Mutations in a nanobody designed against ATP phosphoribosyltransferase

The target was ATP phosphoribosyltransferase from Agaricomycetes, and the sequence used may represent one domain of the protein.

Target sequence: MSLARYKLVFFSPVSSTRGILEHLFTTFPAHVGKIGNYERCAFLTRGTGQFCATAGANPTIGTPGTLERVEEDRVEVLVLERIREVVATLKDVHPYEEVAYDVYKLEDY

Starting nanobody (VHH): QVQLVESGGGLVQAGGSLRLSCAASGFAVRYHIMGWYRQAPGKQRELVAAIFNDGSTKYGDSVKGRFTISRGNAKNTVYLQMNSLSVEDTAVYYCARIKLGYGSTVSVGGVDYWGQGTQVTVSS

Predicted starting complex, target first:
């Protein structure tokens, strides 16, 4: 039986990554980070994110028009089915009002 | 459905203390940035205290050293301990769930859910 498989990639401030993953794994234990007999699987890469806020952005950081740089984690996690629910939960628990993420649908080999 | 229900407000003498509670439902407070705001008559709502996912805290300048925000994850509740109260602390206090602007780590952003508020009145 073939389940739909997705790679969810999202970006998180370093202080929030553990909490976000814990919530996703707890909410979707059979679907997020489940690889055979291994659970809570994810891959994390520490890096530098950059952005330039525009008019209408929340004014809590940065001057519009200025390139900002922040330390963050790039998180990759396998999702089996339920991707719409998983993304909604990510957006709810993520500390940012605008969440940087991508979903890739995976081929089944 | 997210709900935030404040309690613990009331009348207190200057120099006294109060402890506010905010019971949350529909989400787990441990995964979110939570805060307390207040609004005095004729003034804008202002941040009093925030507690971040990692347990770190931020305070408004006028309450620093006197107020302490904390949370009880098992009870899904956020607290504000208010000591050495003065008449200037008279306000409606609101529990809030907070989101940040992208990249922010030092200031709180917008509020996505507000409580109904609890009145704190400090008499001289």

The site spanned a helical surface (including target S16, G19, E22, H23, D92 and V93), a loop running from H94 to E98, strand residues such as F51 and E72, and a second loop from N58 to I61. Residues are numbered sequentially along each chain, without an antibody numbering scheme. All structures and binding outcomes described here were predicted by computation, and none was measured.

Each trial introduced a mutation into the baseline, meaning the best binder up to that point. The starting nanobody was the first baseline.

1. S107E placed a glutamate in CDR3, where the serine had made no lasting contact with the target. Computed binding went down, and the mutation was dropped. The model no longer settled on a position for the nanobody. With no serine contact to lose, the cause was unclear, although added negative charge may have been unfavorable at a site rich in acidic residues.

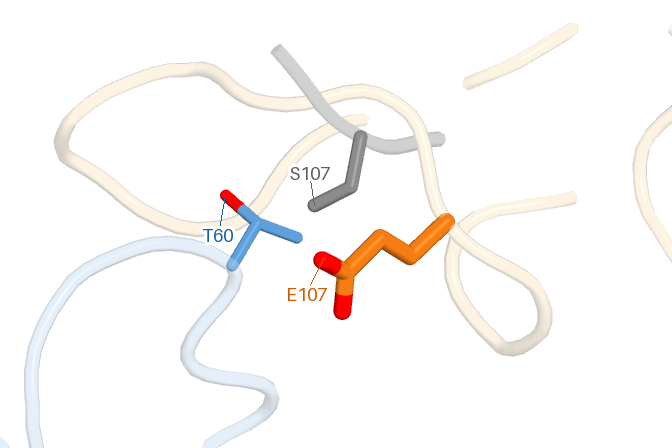
Binder mutation S107E, with the old side chain in gray, the new one in orange and target T60 in blue. Dashes in these pictures mark polar contacts in a single prediction; some don't hold up in repeat predictions, and the text doesn't count them.

2. L100W enlarged a CDR3 leucine whose backbone was hydrogen-bonded to the backbone of target P95 and E97, and which rested against target Y96. By the model, the mutant was far less likely to bind, so the leucine stayed. No reliable complex emerged. Backbone pairing requires a close approach, which the bulky indole ring may have prevented.

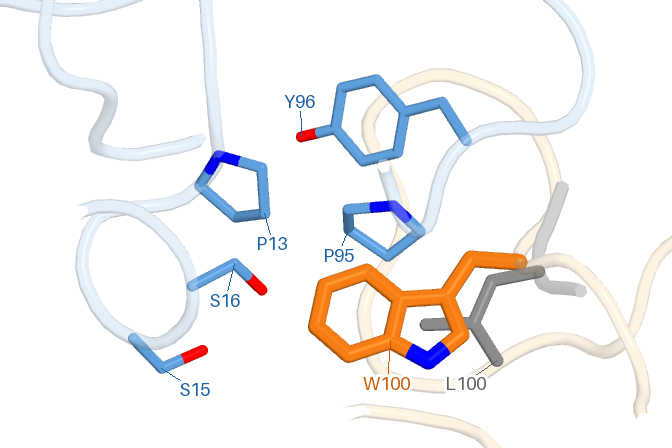
L100W with target P13, S15, S16, P95 and Y96.

3. G103S added a small polar side chain to a CDR3 glycine that formed a backbone hydrogen bond to target Y96. This lowered computed binding, and the baseline was retained. The mutant's placement on the target was uncertain. Glycine can adopt backbone angles that other residues disfavor, and the loop may have needed that freedom to make its bond.

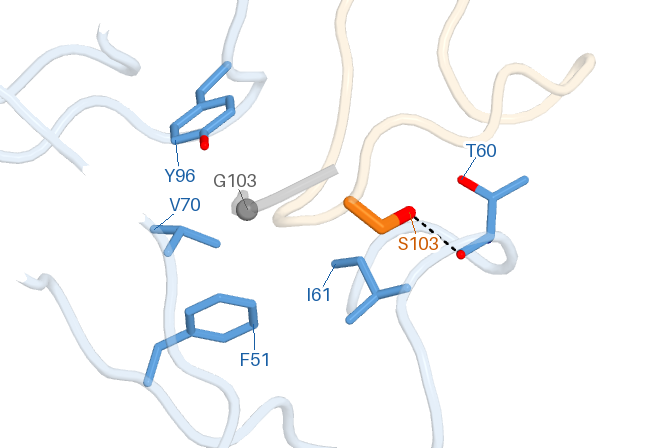
G103S with target F51, T60, I61, V70 and Y96.

4. G103I replaced the same glycine, the backbone partner of target Y96, with a branched hydrophobic residue. Computed binding went down sharply, and glycine was kept. The model found no dependable bound arrangement. The larger penalty than with serine suggested that isoleucine, which branches next to the backbone, crowded or constrained the loop more severely.

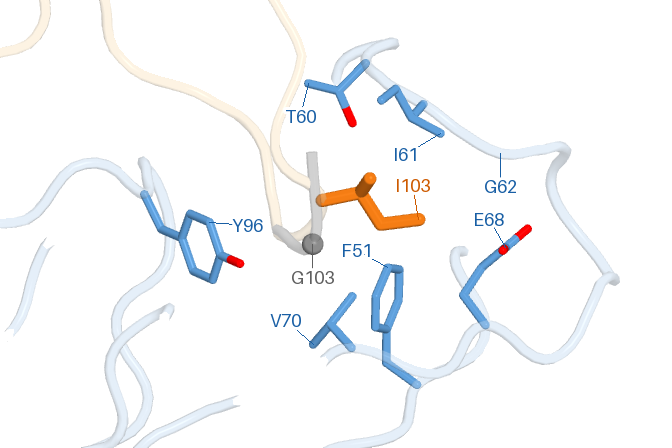
G103I with target F51, T60, I61, G62, E68, V70 and Y96.

5. G103D put a short acidic side chain on the glycine that bonded to target Y96. The model rated this design less likely to bind, and it was set aside. Its contacts could not be assigned with confidence. Polar, hydrophobic and charged replacements had all fared worse, which pointed to the presence of a side chain as the shared difficulty.

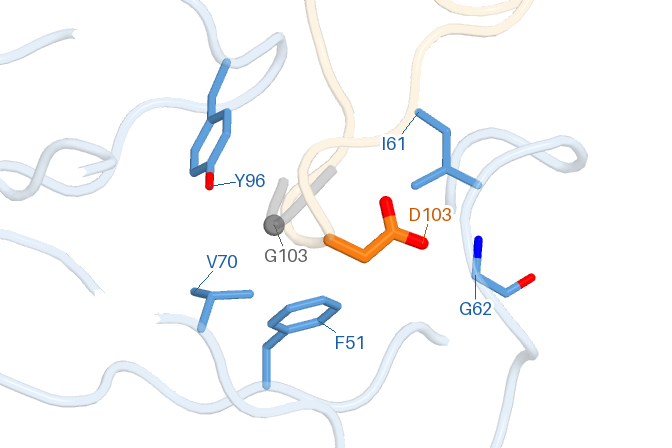
G103D with target F51, I61, G62, V70 and Y96.

6. G101K introduced a long, positively charged side chain at a CDR3 glycine that only grazed target N58, Y96 and E97. Computed binding fell, leaving the baseline unchanged. No well-defined complex was predicted. Lysine could in principle pair with target E97, but its size may have been hard to accommodate between the two target loops.

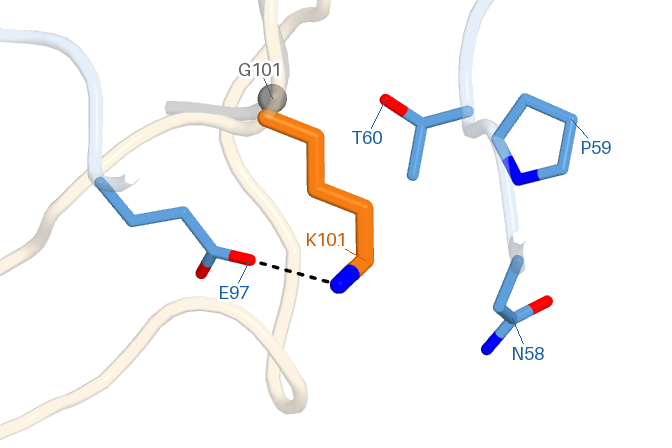
G101K with target N58, P59, T60 and E97.

7. Y102L exchanged a CDR3 tyrosine for leucine. The tyrosine had lain against target F51 and Y96 and formed a hydrogen bond to target E72. The mutant was less likely to bind, by the model, and was not kept. Its orientation on the target was unresolved. Leucine preserved hydrophobic character but probably matched the two aromatic partners less well than a flat ring, and it had no hydroxyl to offer.

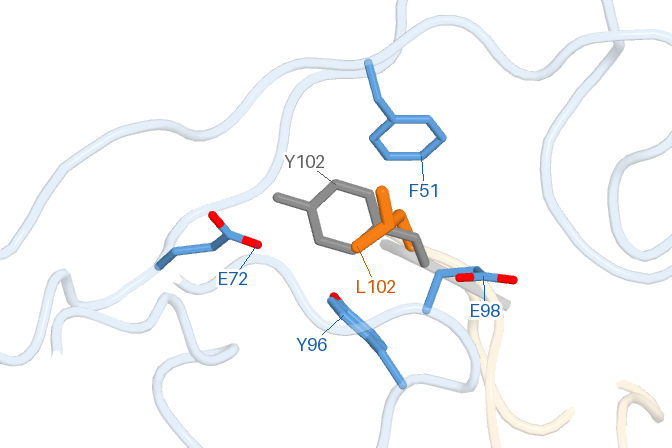
Y102L with target F51, E72, Y96 and E98.

8. Y102G removed the whole side chain that had contacted target F51, Y96 and E72. Computed binding went down, so tyrosine remained. The model could not place this mutant reliably either. Loss of the aromatic contacts was a likely cause common to both replacements, and a run of three glycines may also have loosened CDR3.

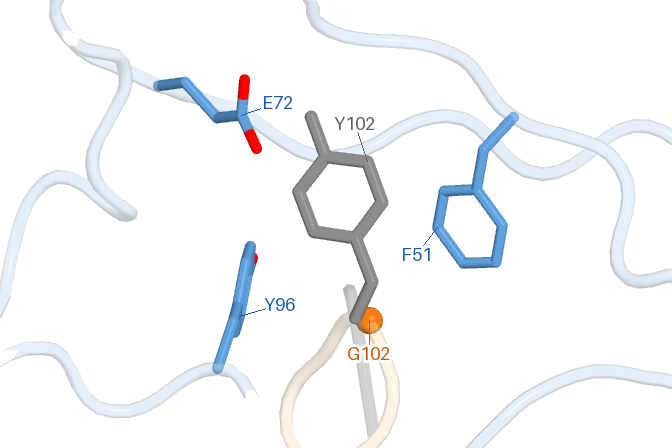
Y102G with target F51, E72 and Y96.

9. L100P substituted proline for the CDR3 leucine that paired with the backbone of target P95 and E97 and touched target Y96. The result was a large drop in computed binding, and the mutation was discarded. No convincing bound structure was obtained. Proline lacks an amide hydrogen and restricts the backbone, so it probably disrupted the pairing.

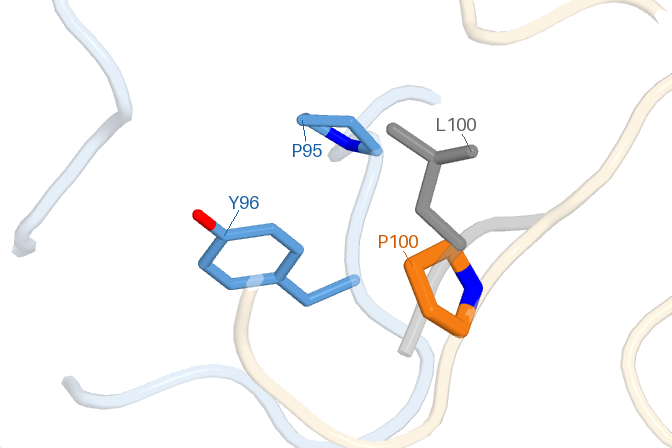
L100P with target P95 and Y96.

10. R30G removed the side chain of a CDR1 arginine that formed a salt bridge with target E22. Computed binding was essentially unchanged, and the baseline stood. The glycine made no persistent target contact, while binder L100 gained a contact with target P95. The salt bridge may have contributed little, as is common for ion pairs exposed to water, or the new contact may have offset its loss.

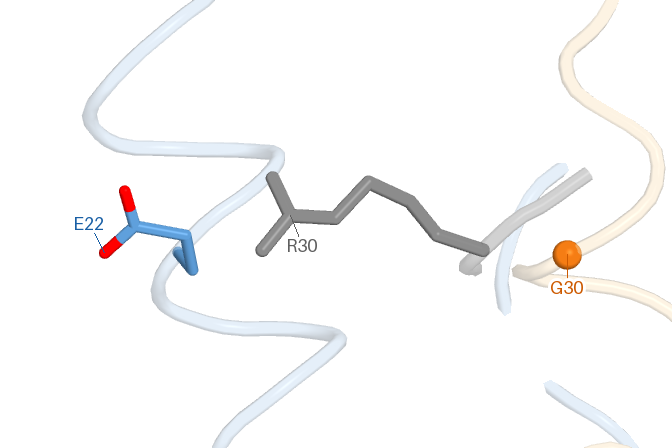
R30G with target E22.

11. G101A added a methyl group to the CDR3 glycine that lightly brushed target N58, Y96 and E97. By the model, the mutant was about as likely to bind as the baseline, and it was not adopted. The alanine rested against target I61. Binder K99 gained a hydrogen bond to the backbone of target K91 and binder L100 met target P95, but binder Y102 lost its hydrogen bond to target E72. The position apparently had room for a methyl group, with gains and losses roughly cancelling.

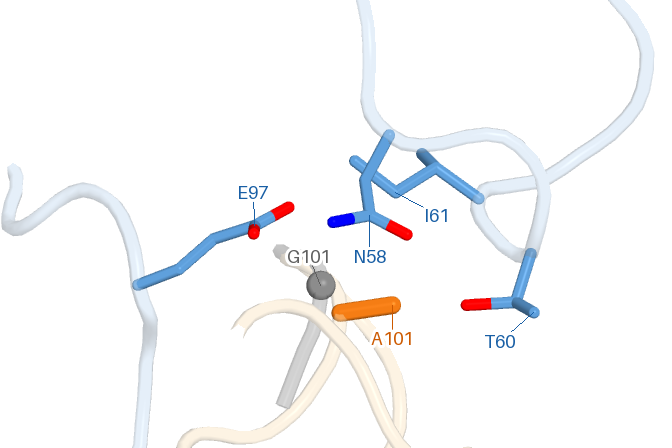
G101A with target N58, T60, I61 and E97.

12. N53D converted a CDR2 asparagine, in marginal contact with target S16, to an acid of nearly the same shape. Computed binding went up, and this design became the baseline. The aspartate formed a hydrogen bond to target S16, binder D54 came against target S15, and binder S107 against target T60. A carboxylate is a strong acceptor for a serine hydroxyl, and this bond plausibly helped seat CDR2 on the helix.

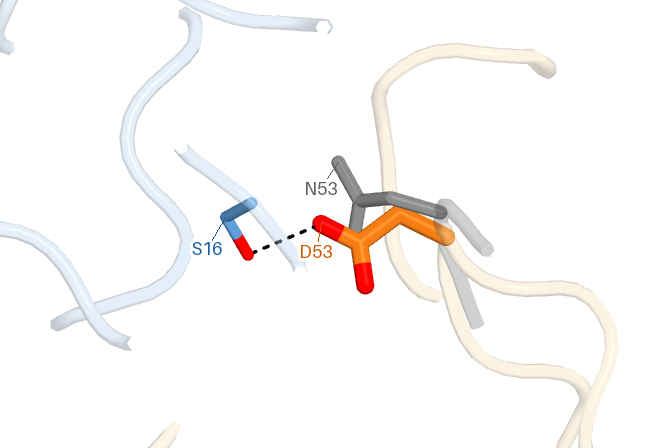
N53D with target S16.

13. H32L placed leucine at a CDR1 histidine that had touched target D92 in the starting design and lay against target V93 in the new baseline. The model judged the mutant far less likely to bind, and it was rejected. No clear binding mode remained. Although leucine would seem to suit a valine neighbor, the position may have needed a flat ring or a polar group beside the charge of target D92.

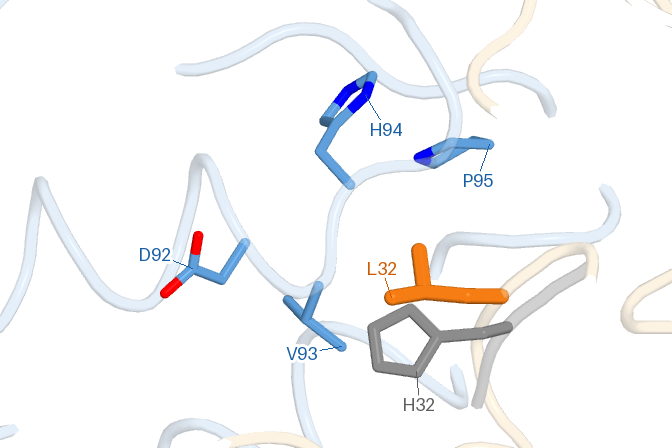
H32L with target D92, V93, H94 and P95.

14. L100F put an aromatic ring on the CDR3 residue that still paired with target P95 and E97 and rested on target Y96. Computed binding went down steeply, and leucine was retained. The predicted complex was too uncertain to interpret. Taken with tryptophan and proline, the result suggested that the backbone pairing tolerated neither a bulky ring nor a constrained main chain.

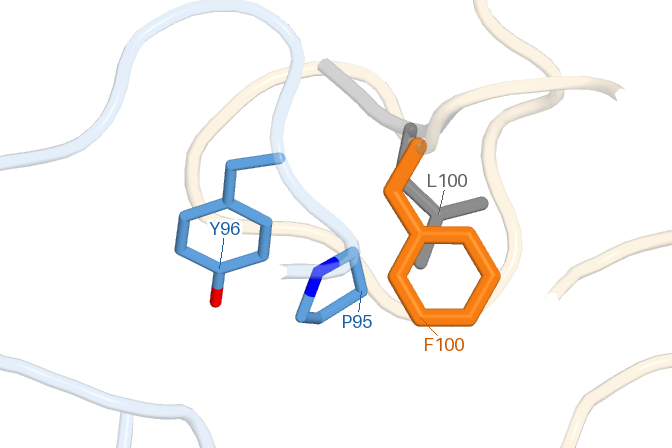
L100F with target P95 and Y96.

15. D53H replaced the CDR2 aspartate, hydrogen-bonded to target S16, with histidine. This made binding less likely, by the model, and aspartate stayed. The histidine formed hydrogen bonds to the backbone of target S16 and V93 and lay against target S16 and G19, while binder I33 gained a contact with target P95. However, binder Y31 lost its contact with target G19, as did binder S107 with target T60. The contacts alone did not explain the decline, though the larger ring may have shifted the other loops unfavorably.

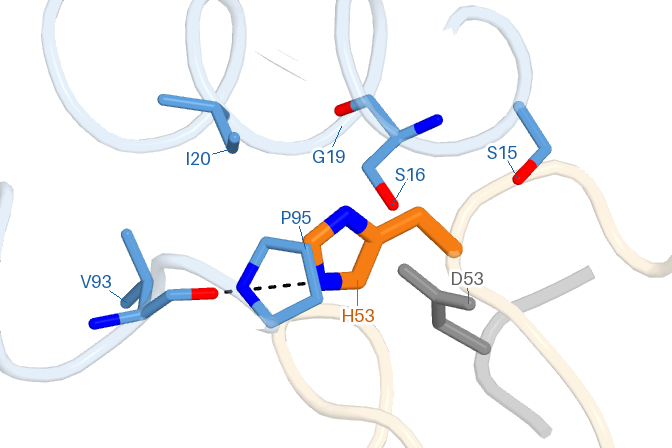
D53H with target S15, S16, G19, I20, V93 and P95.

16. H32Y exchanged the CDR1 histidine beside target V93 for tyrosine. Computed binding rose, and the mutant became the baseline. The tyrosine kept the contact with target V93, and it both lay against target D92 and formed a hydrogen bond to it. A flat ring bearing a hydrogen-bond donor probably suited this adjoining nonpolar and acidic pair, whereas leucine had offered neither feature.

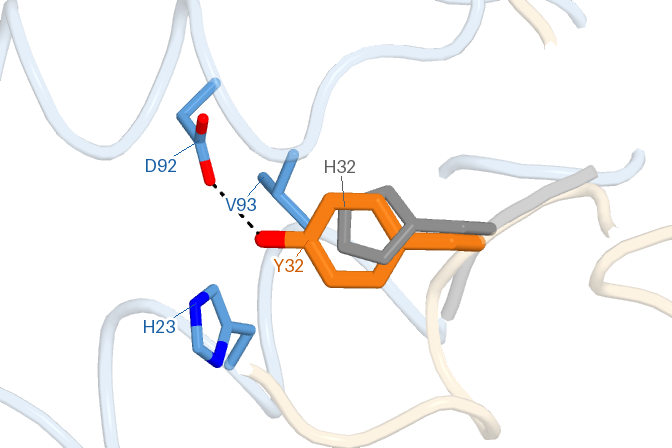
H32Y with target H23, D92 and V93.

The best design overall carried N53D and H32Y and was, by the model, far more likely to bind than the starting nanobody.

Final sequence: QVQLVESGGGLVQAGGSLRLSCAASGFAVRYYIMGWYRQAPGKQRELVAAIFDDGSTKYGDSVKGRFTISRGNAKNTVYLQMNSLSVEDTAVYYCARIKLGYGSTVSVGGVDYWGQGTQVTVSS

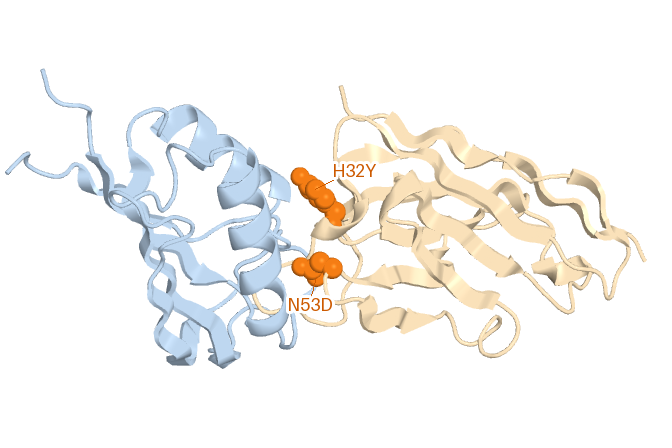
The final complex, with the target in pale blue, the binder in pale orange and the mutated side chains D53 and Y32 as orange spheres.

The predictions favored a binder whose CDR3 fitted closely against target P95, Y96 and E97. This meant leucine at binder position 100 for the backbone pairing, glycine or alanine at 101, tyrosine at 102 against target F51 and Y96, and glycine at 103. On the helical surface, they favored a short hydrogen-bond acceptor, aspartate, at binder position 53 facing target S16, and an aromatic donor, tyrosine, at 32 facing target D92 and V93. Binder Y31, R97 and K99 also contacted the target but were never varied, while the salt bridge from binder R30 appeared dispensable. The changes to avoid in the binder, by these predictions, were bulky aromatics or proline at 100, lysine at 101, loss of the ring at 102, a side chain at 103, glutamate at 107, leucine at 32 and histidine at 53.